Mutating an antibody against a YbaB/EbfC family protein

The target was a YbaB/EbfC family nucleoid-associated protein from Streptosporangiaceae: MRPPAPGDDADYLADYFAEGQRIVRDLQAARAAIQQVEGQAQSKDGLVEAAADGTGGLTRLRIDPRALRLGNTALGREVTAVLRAAQEDAERQAQEIADRASSNAATLPPPLDETFVNERVEQAARNLL

The starting antibody Fv, with heavy (HC) and light (LC) chains each numbered sequentially: VH: EVQLVESGGGLVQPGGSLRLSCAASGFTLSDYYIHWVRQAPGKGLEWVARILPQKNAIRYADSVKGRFTISADTSKNTAYLQMNSLRAEDTAVYYCAKEEAVTIGEDEMVWGQGTLVTVSS VL: DIQMTQSPSSLSASVGDRVTITCRASQDVLGPSVNSVAWYQQKPGKAPKLLIYWNDHLESGVPSRFSGSGSGTDFTLTISSLQPEDFATYYCQQQLIYSLTFGQGTKVEIK

The predicted pose of the binder on its target:
């Protein structure tokens, strides 16, 4: 690979910084999208519904009164299963966003100091999780 | 007594901005879904946005994405709808409504009385 | 998103008539899907008032002439004997975890 000509250095650095700014914006957008993830699940009969956020926190639980016929133990198992399924759905969505953002960050053009930039990009992508 | 009181409606020019408030009393706002629903004159109800303040979990209708921002200030027990780039079709009575996040049995939404937003040249 | 389609858009009926309003969800989320449908009454200049929740549960203080039924994608509000105070617009509402969806409304006019 040949070094850039003197006039080309300014254009190369300008393109490099513009691409770096794009990657930072994309990672910030991915973080915001992960914060808005909403995983959901329902029981087979639809009488128990749950939602979870990207951290696995419960955001909604809805139990149809007909589910009360199950009795305490069976209802508790059903609610627990639906909550876990909602959390798994949220985790899947968050992981997909993180994976896409990490893949896009790997397209940064080679800098004069690739190691420095790659370390910052990898750190930013890791912080999404 | 559970109440929601909307305020901040008024007359605004197209392209303008307006911020609506939804003051809650009798309950802690952060624990509930708070919705904005609008109704244009002579038209039906259109859901606009919702927030669960404790998680900052937010959703918008496609018709308002990018122009409206829902938020909440839990210290004031109040939700907000920031409306930017207003259009004539945004003219409506805006209601806020409270919905339970966790329910067994009865699932009642509690509505405010509404505030009128008029967007006209 | 799920769309809710009401039929008819308007109707005229006499006091004492049986009135039926239907509401159809655009998709079945699960098979058999359980959609949670509420019915609201709205009079001019007032906020909507809940009549029916969870498809067929009557809200406290609502007259027993109102009833709801249906499952899956098809839902019905019935007024068994229409009264003069039932002149209003009626909305079905699908309440899902991701969004609220209202039907377009059915205006009931008393002859």
């Amino acid at each position: 690979m040949r070094p850039p000509a003197p006039g080309d250095d300014a254009d190369y650095l300008a393109d490099y910084f513009a691409e770096g700014q794009r990657i930072v914006r994309d990672l910030q957008a991915a973080r915001a999208a992960i914060q808005q993830v909403e995983g959901q699940a329902q029981s087979k009969d639809g009488l128990v519904e749950a939602a979870a956020d990207g951290t696995g926190g419960l955001t909604r639980l809805r139990i149809d009164p007909r589910a009360l016929r199950l009795g305490n133990t069976a209802l508790g198992r059903e609610v627990t299963a639906v909550l876990r399924a909602a959390q798994e759905d949220a985790e899947r969505q968050a992981q997909e966003i993180a994976d896409r953002a990490s893949s896009n960050a790997a397209t940064l053009p080679p800098p004069l100091d690739e190691t420095f930039v790659n370390e910052r990009v990898e750190q930013a992508a890791r912080n999404l999780l | 007594e559970v109440q929601l009181v909307e305020s901040g409606g008024g007359l605004v020019q197209p392209g303008g901005s307006l911020r609506l408030s939804c003051a809650a009393s009798g309950f802690t706002l952060s624990d509930y879904y708070i919705h904005w629903v609008r109704q244009a004159p002579g038209k039906g109800l259109e859901w606009v946005a919702r927030i669960l303040p404790q998680k900052n979990a937010i959703r918008y209708a496609d018709s308002v994405k990018g122009r409206f921002t829902i938020s909440a200030d839990t210290s004031k027990n109040t939700a907000y709808l920031q409306m930017n780039s207003l259009r004539a079709e945004d003219t409506a009575v805006y209601y806020c409504a409270k919905e339970e996040a966790v329910t067994i049995g009865e699932d009642e939404m509690v509505w405010g009385q509404g505030t009128l937003v008029t967007v006209s040249s | 998103d799920i769309q809710m389609t009401q039929s008819p858009s308007s109707l005229s009926a006499s006091v004492g008539d049986r009135v039926t309003i239907t509401c159809r969800a655009s998709q079945d989320v699960l098979g058999p899907s359980v959609n949670s449908v509420a019915w609201y009454q709205q009079k001019p200049g007032k906020a909507p008032k809940l009549l029916i929740y969870w498809n067929d549960h009557l809200e406290s203080g609502v007259p027993s002439r109102f009833s709801g039924s249906g499952s899956g994608t098809d839902f019905t509000l019935t007024i068994s004997s229409l009264q003069p105070e039932d002149f209003a617009t009626y909305y079905c509402q699908q309440q899902l975890i991701y969004s609220l969806t209202f039907g377009q409304g059915t205006k009931v006019e008393i002859k």

All structures and outcomes here came from a prediction model, not from measurement, and real binding may differ.

The first trial paired HC Thr103Gln with LC Tyr98Phe and gave a predicted gain over the start. In the third HC loop, Gln103 kept threonine's backbone hydrogen bonds to target Leu61 and Ile63, while its longer polar side chain lay against target Arg62 and hydrogen-bonded to it. Phe98 only grazed target Glu38 and Gln40, where tyrosine had packed against Gln40. The Arg62 contact was a plausible cause, though neither mutation was tested alone. This design became the reference, the best so far and the base for further mutations.

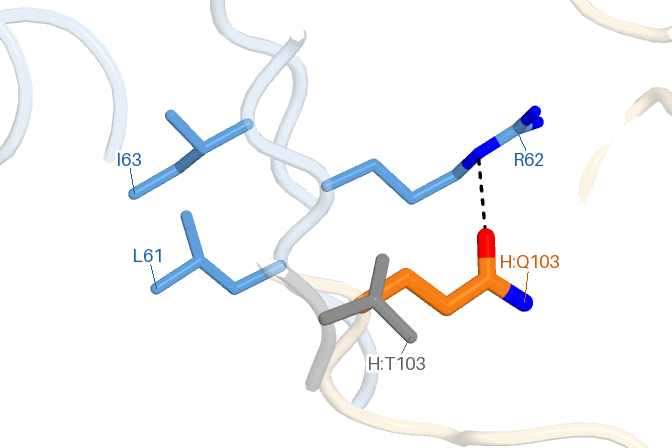
HC Thr103Gln beside target Leu61, Arg62 and Ile63, with the old side chain gray, the new one orange and the target blue. Here and below, any dashes link polar atoms that lie close in one sampled model; a bond that most other predictions lack is treated as absent in the text.

With HC Ala101Leu and LC Ser33Phe, predicted binding was stronger. Leu101 kept the backbone bond to target Leu61 and reached target Thr59. In the first LC loop, serine had made no lasting contact, whereas Phe33 rested on target Gln42 and Glu49. Both larger side chains covered more of the target's strands, which may have helped, and both were carried forward.

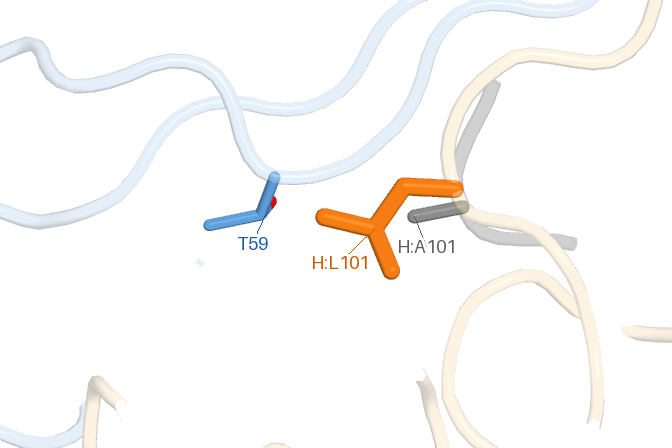
HC Ala101Leu next to target Thr59.

LC Phe98Leu left predicted binding about the same. Leucine lay against target Glu38 and Gln40 just as phenylalanine did in the reference, suggesting that a ring was not essential at this spot in the third LC loop. Phe98 stayed.

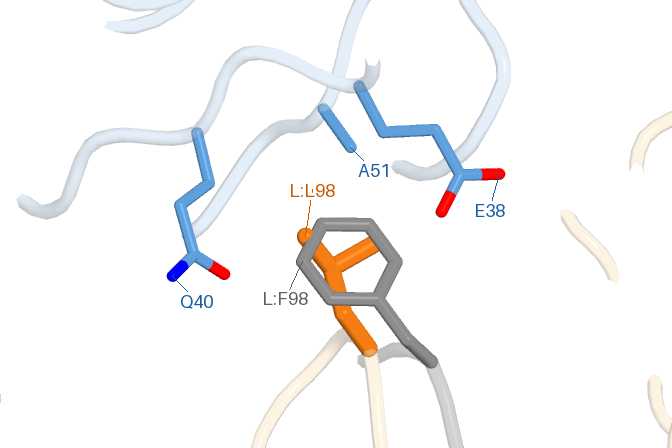
LC Phe98Leu with target Glu38, Gln40 and Ala51.

Combining HC Val102Leu with LC Gln95Tyr brought a predicted loss. Leu102 touched target Leu61 as valine had. Tyr95 packed against target Arg62 and made a backbone hydrogen bond with it, where glutamine had hardly made contact. These contacts did not explain the loss, and the pair was dropped.

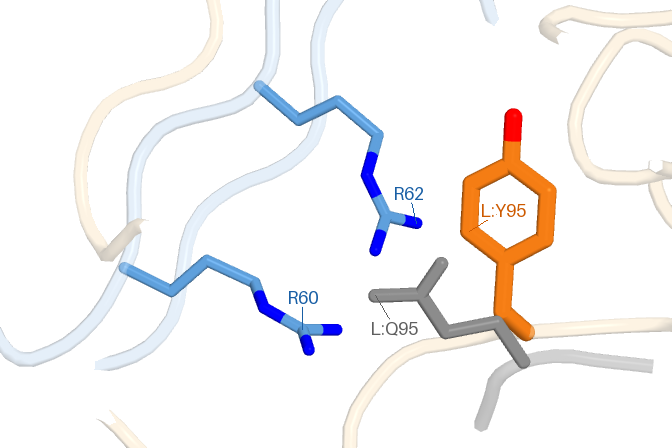
LC Gln95Tyr near target Arg60 and Arg62.

LC Phe33Ile and LC Asn35Trp together ranked level with the reference. Ile33 gave up the ring's packing and only brushed target Gln42. Asn35 had skimmed target Asp64 and Arg66, and tryptophan found no stable partner. New contacts elsewhere, including a salt bridge from HC Asp107 to target Arg62, may have compensated. Neither mutation was kept.

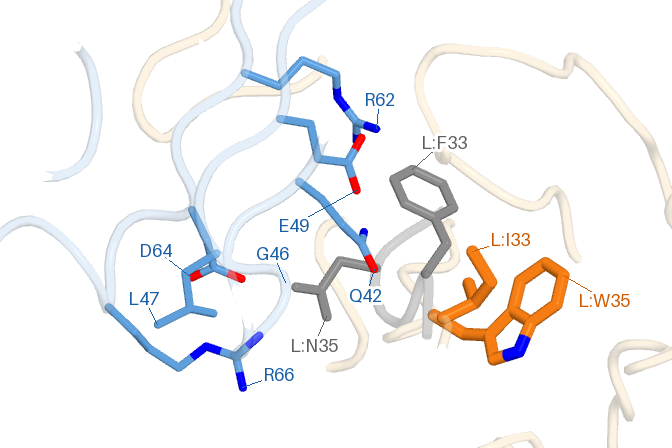
LC Phe33Ile and Asn35Trp amid target Gln42, Glu49, Arg62, Asp64 and Arg66.

The trial of LC Pro32Ala with LC Asp56Tyr also produced no clear predicted change. Position 32 remained at the fringe of target Gln42. In the second LC loop, Tyr56 packed against and hydrogen-bonded to target Arg66, which aspartate had scarcely touched. The extra contact came without a better rank, so the reference stood.

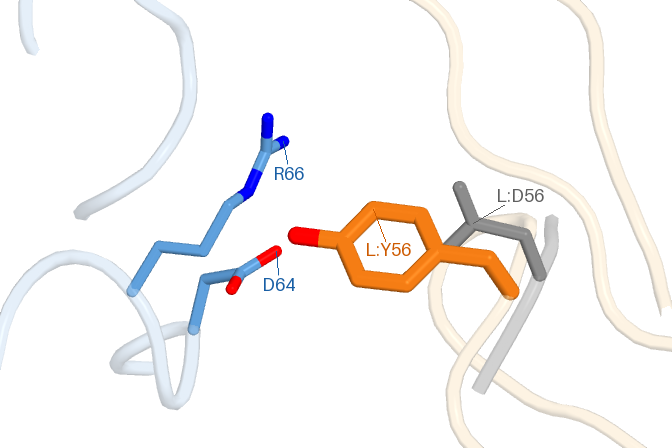
LC Asp56Tyr beside target Asp64 and Arg66.

LC Leu30Phe plus LC Phe98Ser was predicted to bind about as well as the reference. Phe30 lost leucine's faint contact with target Gln42, and the small Ser98 lost most of the packing on target Glu38 and Gln40. Glu38 also traded its salt bridge with HC Arg59 for a hydrogen bond with HC Tyr33. Position 98 again looked tolerant, and the reference was unchanged.

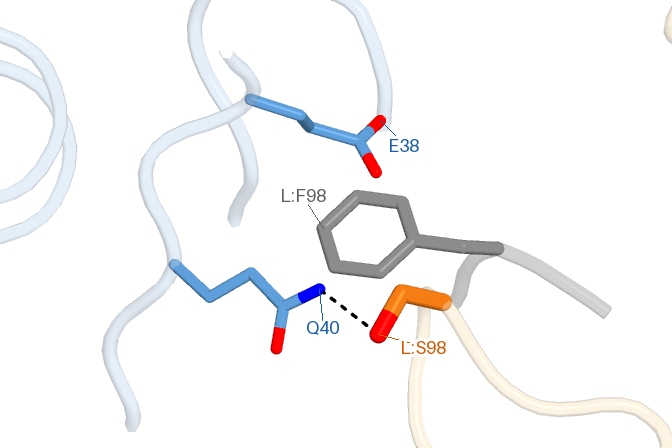
LC Phe98Ser with target Glu38 and Gln40.

HC Val102Pro with LC His57Trp ranked far worse and was discarded. Val102 had packed on target Leu61, while His57 had hydrogen-bonded to target Asp64 and rested on Pro65. The model could no longer place the antibody reliably, so there were no new contacts to interpret. Proline may have distorted the HC loop, or tryptophan may have been too bulky for histidine's site.

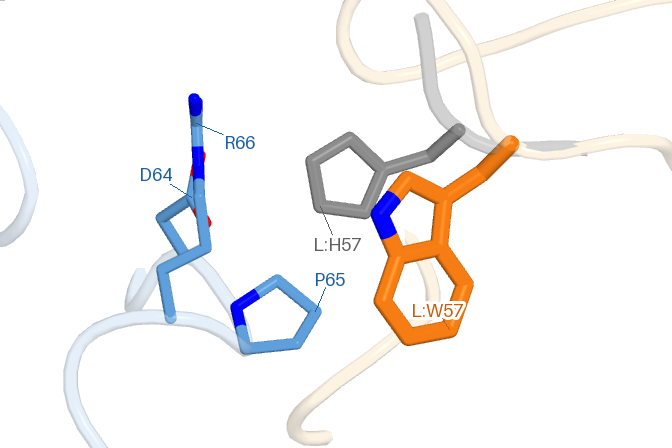
LC His57Trp with target Asp64, Pro65 and Arg66.

Four HC mutations, Asn56Gly, Leu101Pro, Val102Tyr and Gly105Phe, jointly gave a predicted gain. Gly56 preserved a backbone bond to target Gln36, and Pro101 preserved the one to target Leu61 while giving up the Thr59 contact. Tyr102 left Leu61 to pack on target Leu58 and hydrogen-bond to its backbone, and HC Ile104 picked up Leu61. Phe105 kept glycine's backbone bond to target Ile63 and laid its ring over Ile63, Pro65 and Leu68, a nonpolar patch well suited to it. That burial may have outweighed a lost salt bridge between HC Lys55 and target Asp53, but the credit could not be divided. All four entered the reference.

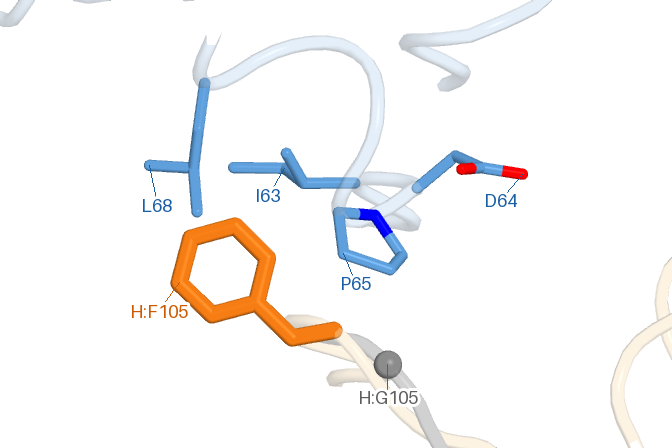
HC Gly105Phe against target Ile63, Asp64, Pro65 and Leu68.

Predicted binding was weaker with HC Ala57Met, HC Phe105Met, LC Trp54Asp and LC Asp56Tyr. Met57 reached target Glu38, Asp53 and Thr59, well beyond alanine's range. Met105 covered the same patch as phenylalanine, and Tyr56 again lay on target Arg66. Trp54, however, had spanned target Arg62 through Pro65. Aspartate there formed a salt bridge with Arg62 but shed most of that packing and sat near the like-charged Asp64. This was a likely culprit, though not an isolated one, and the set was dropped.

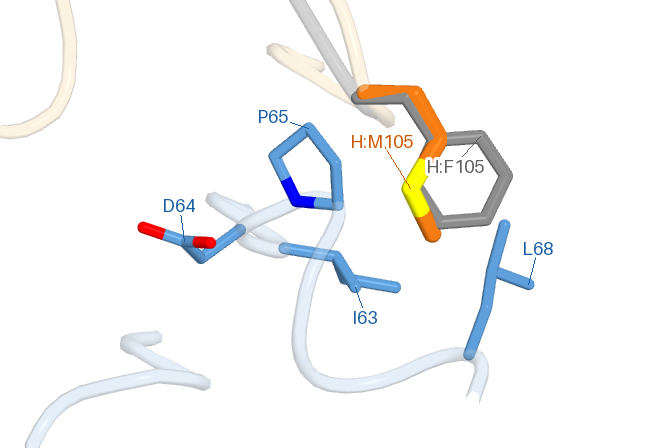
HC Phe105Met with target Ile63, Asp64, Pro65 and Leu68.

On its own, HC Phe105Pro caused a large predicted loss. Both the backbone bond to target Ile63 and the packing on Ile63, Pro65 and Leu68 disappeared. Glycine, phenylalanine and methionine had all made that bond, and proline's lack of a backbone NH probably prevented it. Phe105 was retained.

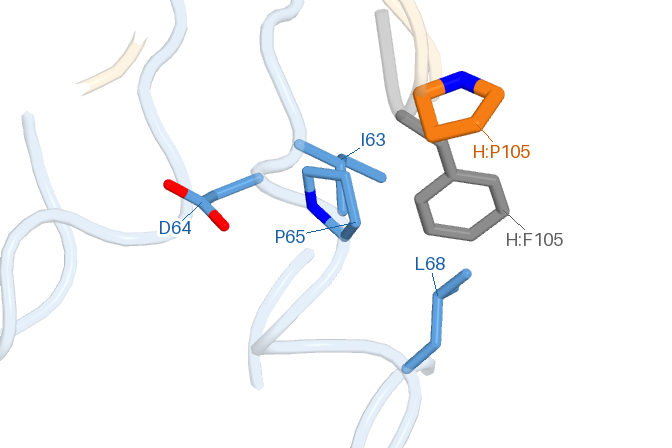
HC Phe105Pro with target Ile63, Asp64, Pro65 and Leu68.

The design carrying HC Tyr33His and HC Arg59Ile was predicted to bind worse. His33, in the first HC loop, kept the bond to the backbone of target Thr59 and packed on target Arg60, but lost tyrosine's hydrogen bond to target Glu38. Ile59 lost arginine's salt bridge to Glu38 and its bond to the target Gln36 backbone. Taking two polar partners from one carboxylate plausibly explained the drop, and both original residues stayed.

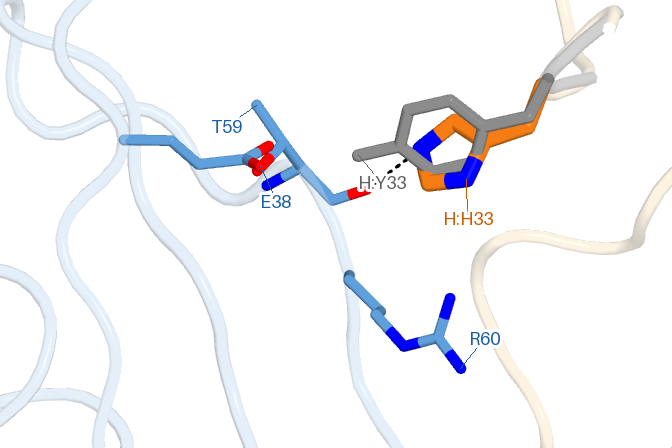
HC Tyr33His near target Glu38, Thr59 and Arg60.

LC Phe33Ile with LC Ser36Ala ranked about the same as the reference. Position 33 moved from target Gln40, Ala41 and Gln42 to Leu47, Val48, Arg62 and Asp64. Ala36 could not make serine's hydrogen bond to Arg62, but HC Glu99 and HC Gln103 gained polar contacts with that arginine. The interface seemed to rearrange without net benefit, and the pair was set aside.

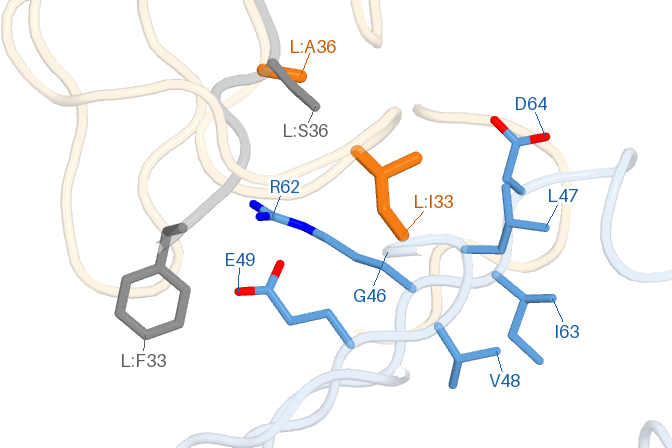
LC Phe33Ile and Ser36Ala near target Leu47, Val48, Arg62 and Asp64, with the old binder laid onto the new pose.

HC Ala57Leu alone was predicted to bind better. In the second HC loop, alanine had only grazed target Gln36 and Glu38, whereas leucine packed against both and against Thr59. HC Lys55 regained its salt bridge to target Asp53, although HC Arg59 lost its bond to the Gln36 backbone. Leucine probably filled spare room along the carbon portions of these polar side chains. Methionine had filled similar space, so its earlier companions may have masked a benefit. Leu57 joined the reference.

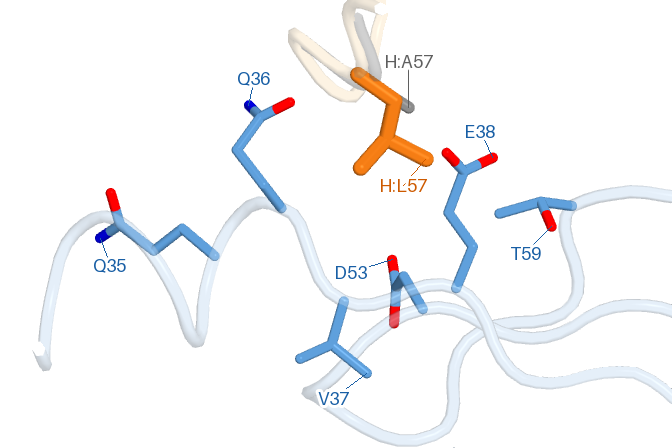
HC Ala57Leu among target Gln36, Glu38, Asp53 and Thr59.

LC Val34Thr and LC Ile97Val made little predicted difference. Thr34 kept the backbone bond to target Gln42 but lost valine's packing on target Gly46, and position 97 had only glancing contacts before and after. These modest swaps were not adopted.

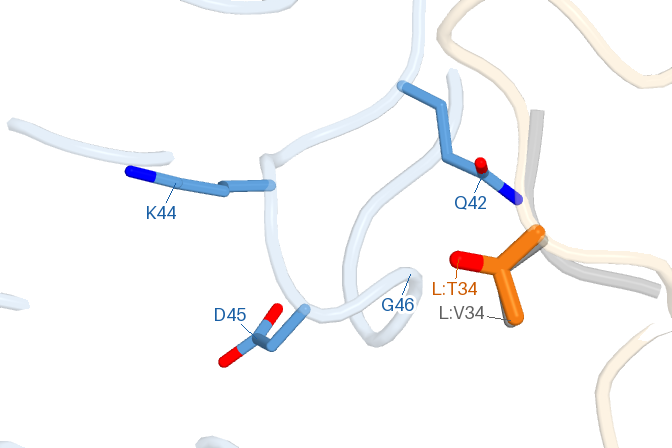
LC Val34Thr beside target Gln42, Lys44, Asp45 and Gly46.

With HC Gly56Met, Glu99Leu, Pro101Tyr and Tyr102Leu, predicted binding was much weaker. Met56 and Tyr101 kept their backbone bonds, and Tyr101 added packing on target Thr59. Leu99, though, replaced a salt bridge to target Arg60 with mere packing, and Leu102 abandoned target Leu58 for Leu61. Either lost interaction could have contributed, and none of the four was kept.

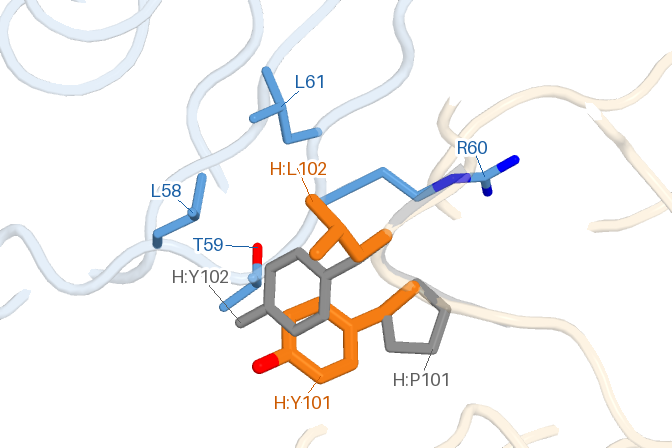
HC Pro101Tyr and Tyr102Leu along target Leu58, Thr59, Arg60 and Leu61.

The best design overall was the reference that gained HC Leu57. It ranked far better than the start, with a confidently predicted interface, and carried HC Asn56Gly, Ala57Leu, Ala101Pro, Val102Tyr, Thr103Gln and Gly105Phe, plus LC Ser33Phe and Tyr98Phe.

Its sequence: VH: EVQLVESGGGLVQPGGSLRLSCAASGFTLSDYYIHWVRQAPGKGLEWVARILPQKGLIRYADSVKGRFTISADTSKNTAYLQMNSLRAEDTAVYYCAKEEPYQIFEDEMVWGQGTLVTVSS VL: DIQMTQSPSSLSASVGDRVTITCRASQDVLGPFVNSVAWYQQKPGKAPKLLIYWNDHLESGVPSRFSGSGSGTDFTLTISSLQPEDFATYYCQQQLIFSLTFGQGTKVEIK

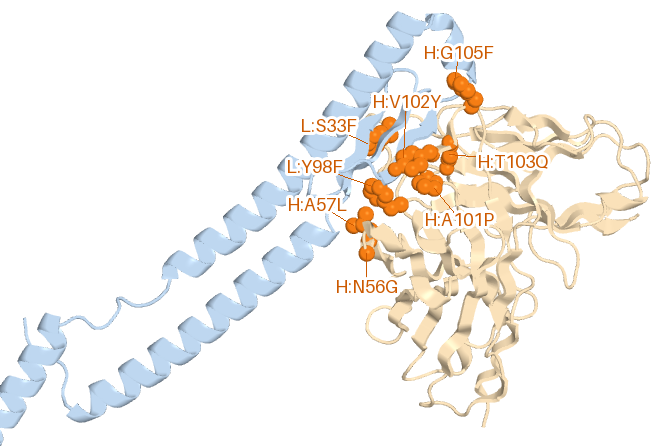
The final complex, with the target pale blue, the binder pale orange and side chains that differ from the start as orange spheres.

Against this target, the predictions favor a third HC loop that pairs its backbone, at positions 101, 103 and 105, with target Leu61 and Ile63. Around that pairing, the best design placed tyrosine at HC 102 on target Leu58, glutamine at HC 103 along target Arg62, and phenylalanine at HC 105 over target Ile63, Pro65 and Leu68. Leucine at HC 57, against target Gln36, Glu38 and Thr59, was the one predicted gain traced to a single mutation.

The predictions also favor keeping HC Tyr33, Arg50 and Arg59 around target Glu38, HC Glu99 opposite target Arg60, and LC Trp54 and His57 by target Asp64 and Pro65, although this evidence came from combined mutations or contacts alone. LC 33 and 98 tolerated several side chains. The clearest thing to avoid is proline at HC 105, even though it was accepted at HC 101. Proline or leucine at HC 102, an acid facing target Asp64, and a nonpolar residue at HC 59 or 99 appeared only in designs predicted to bind worse.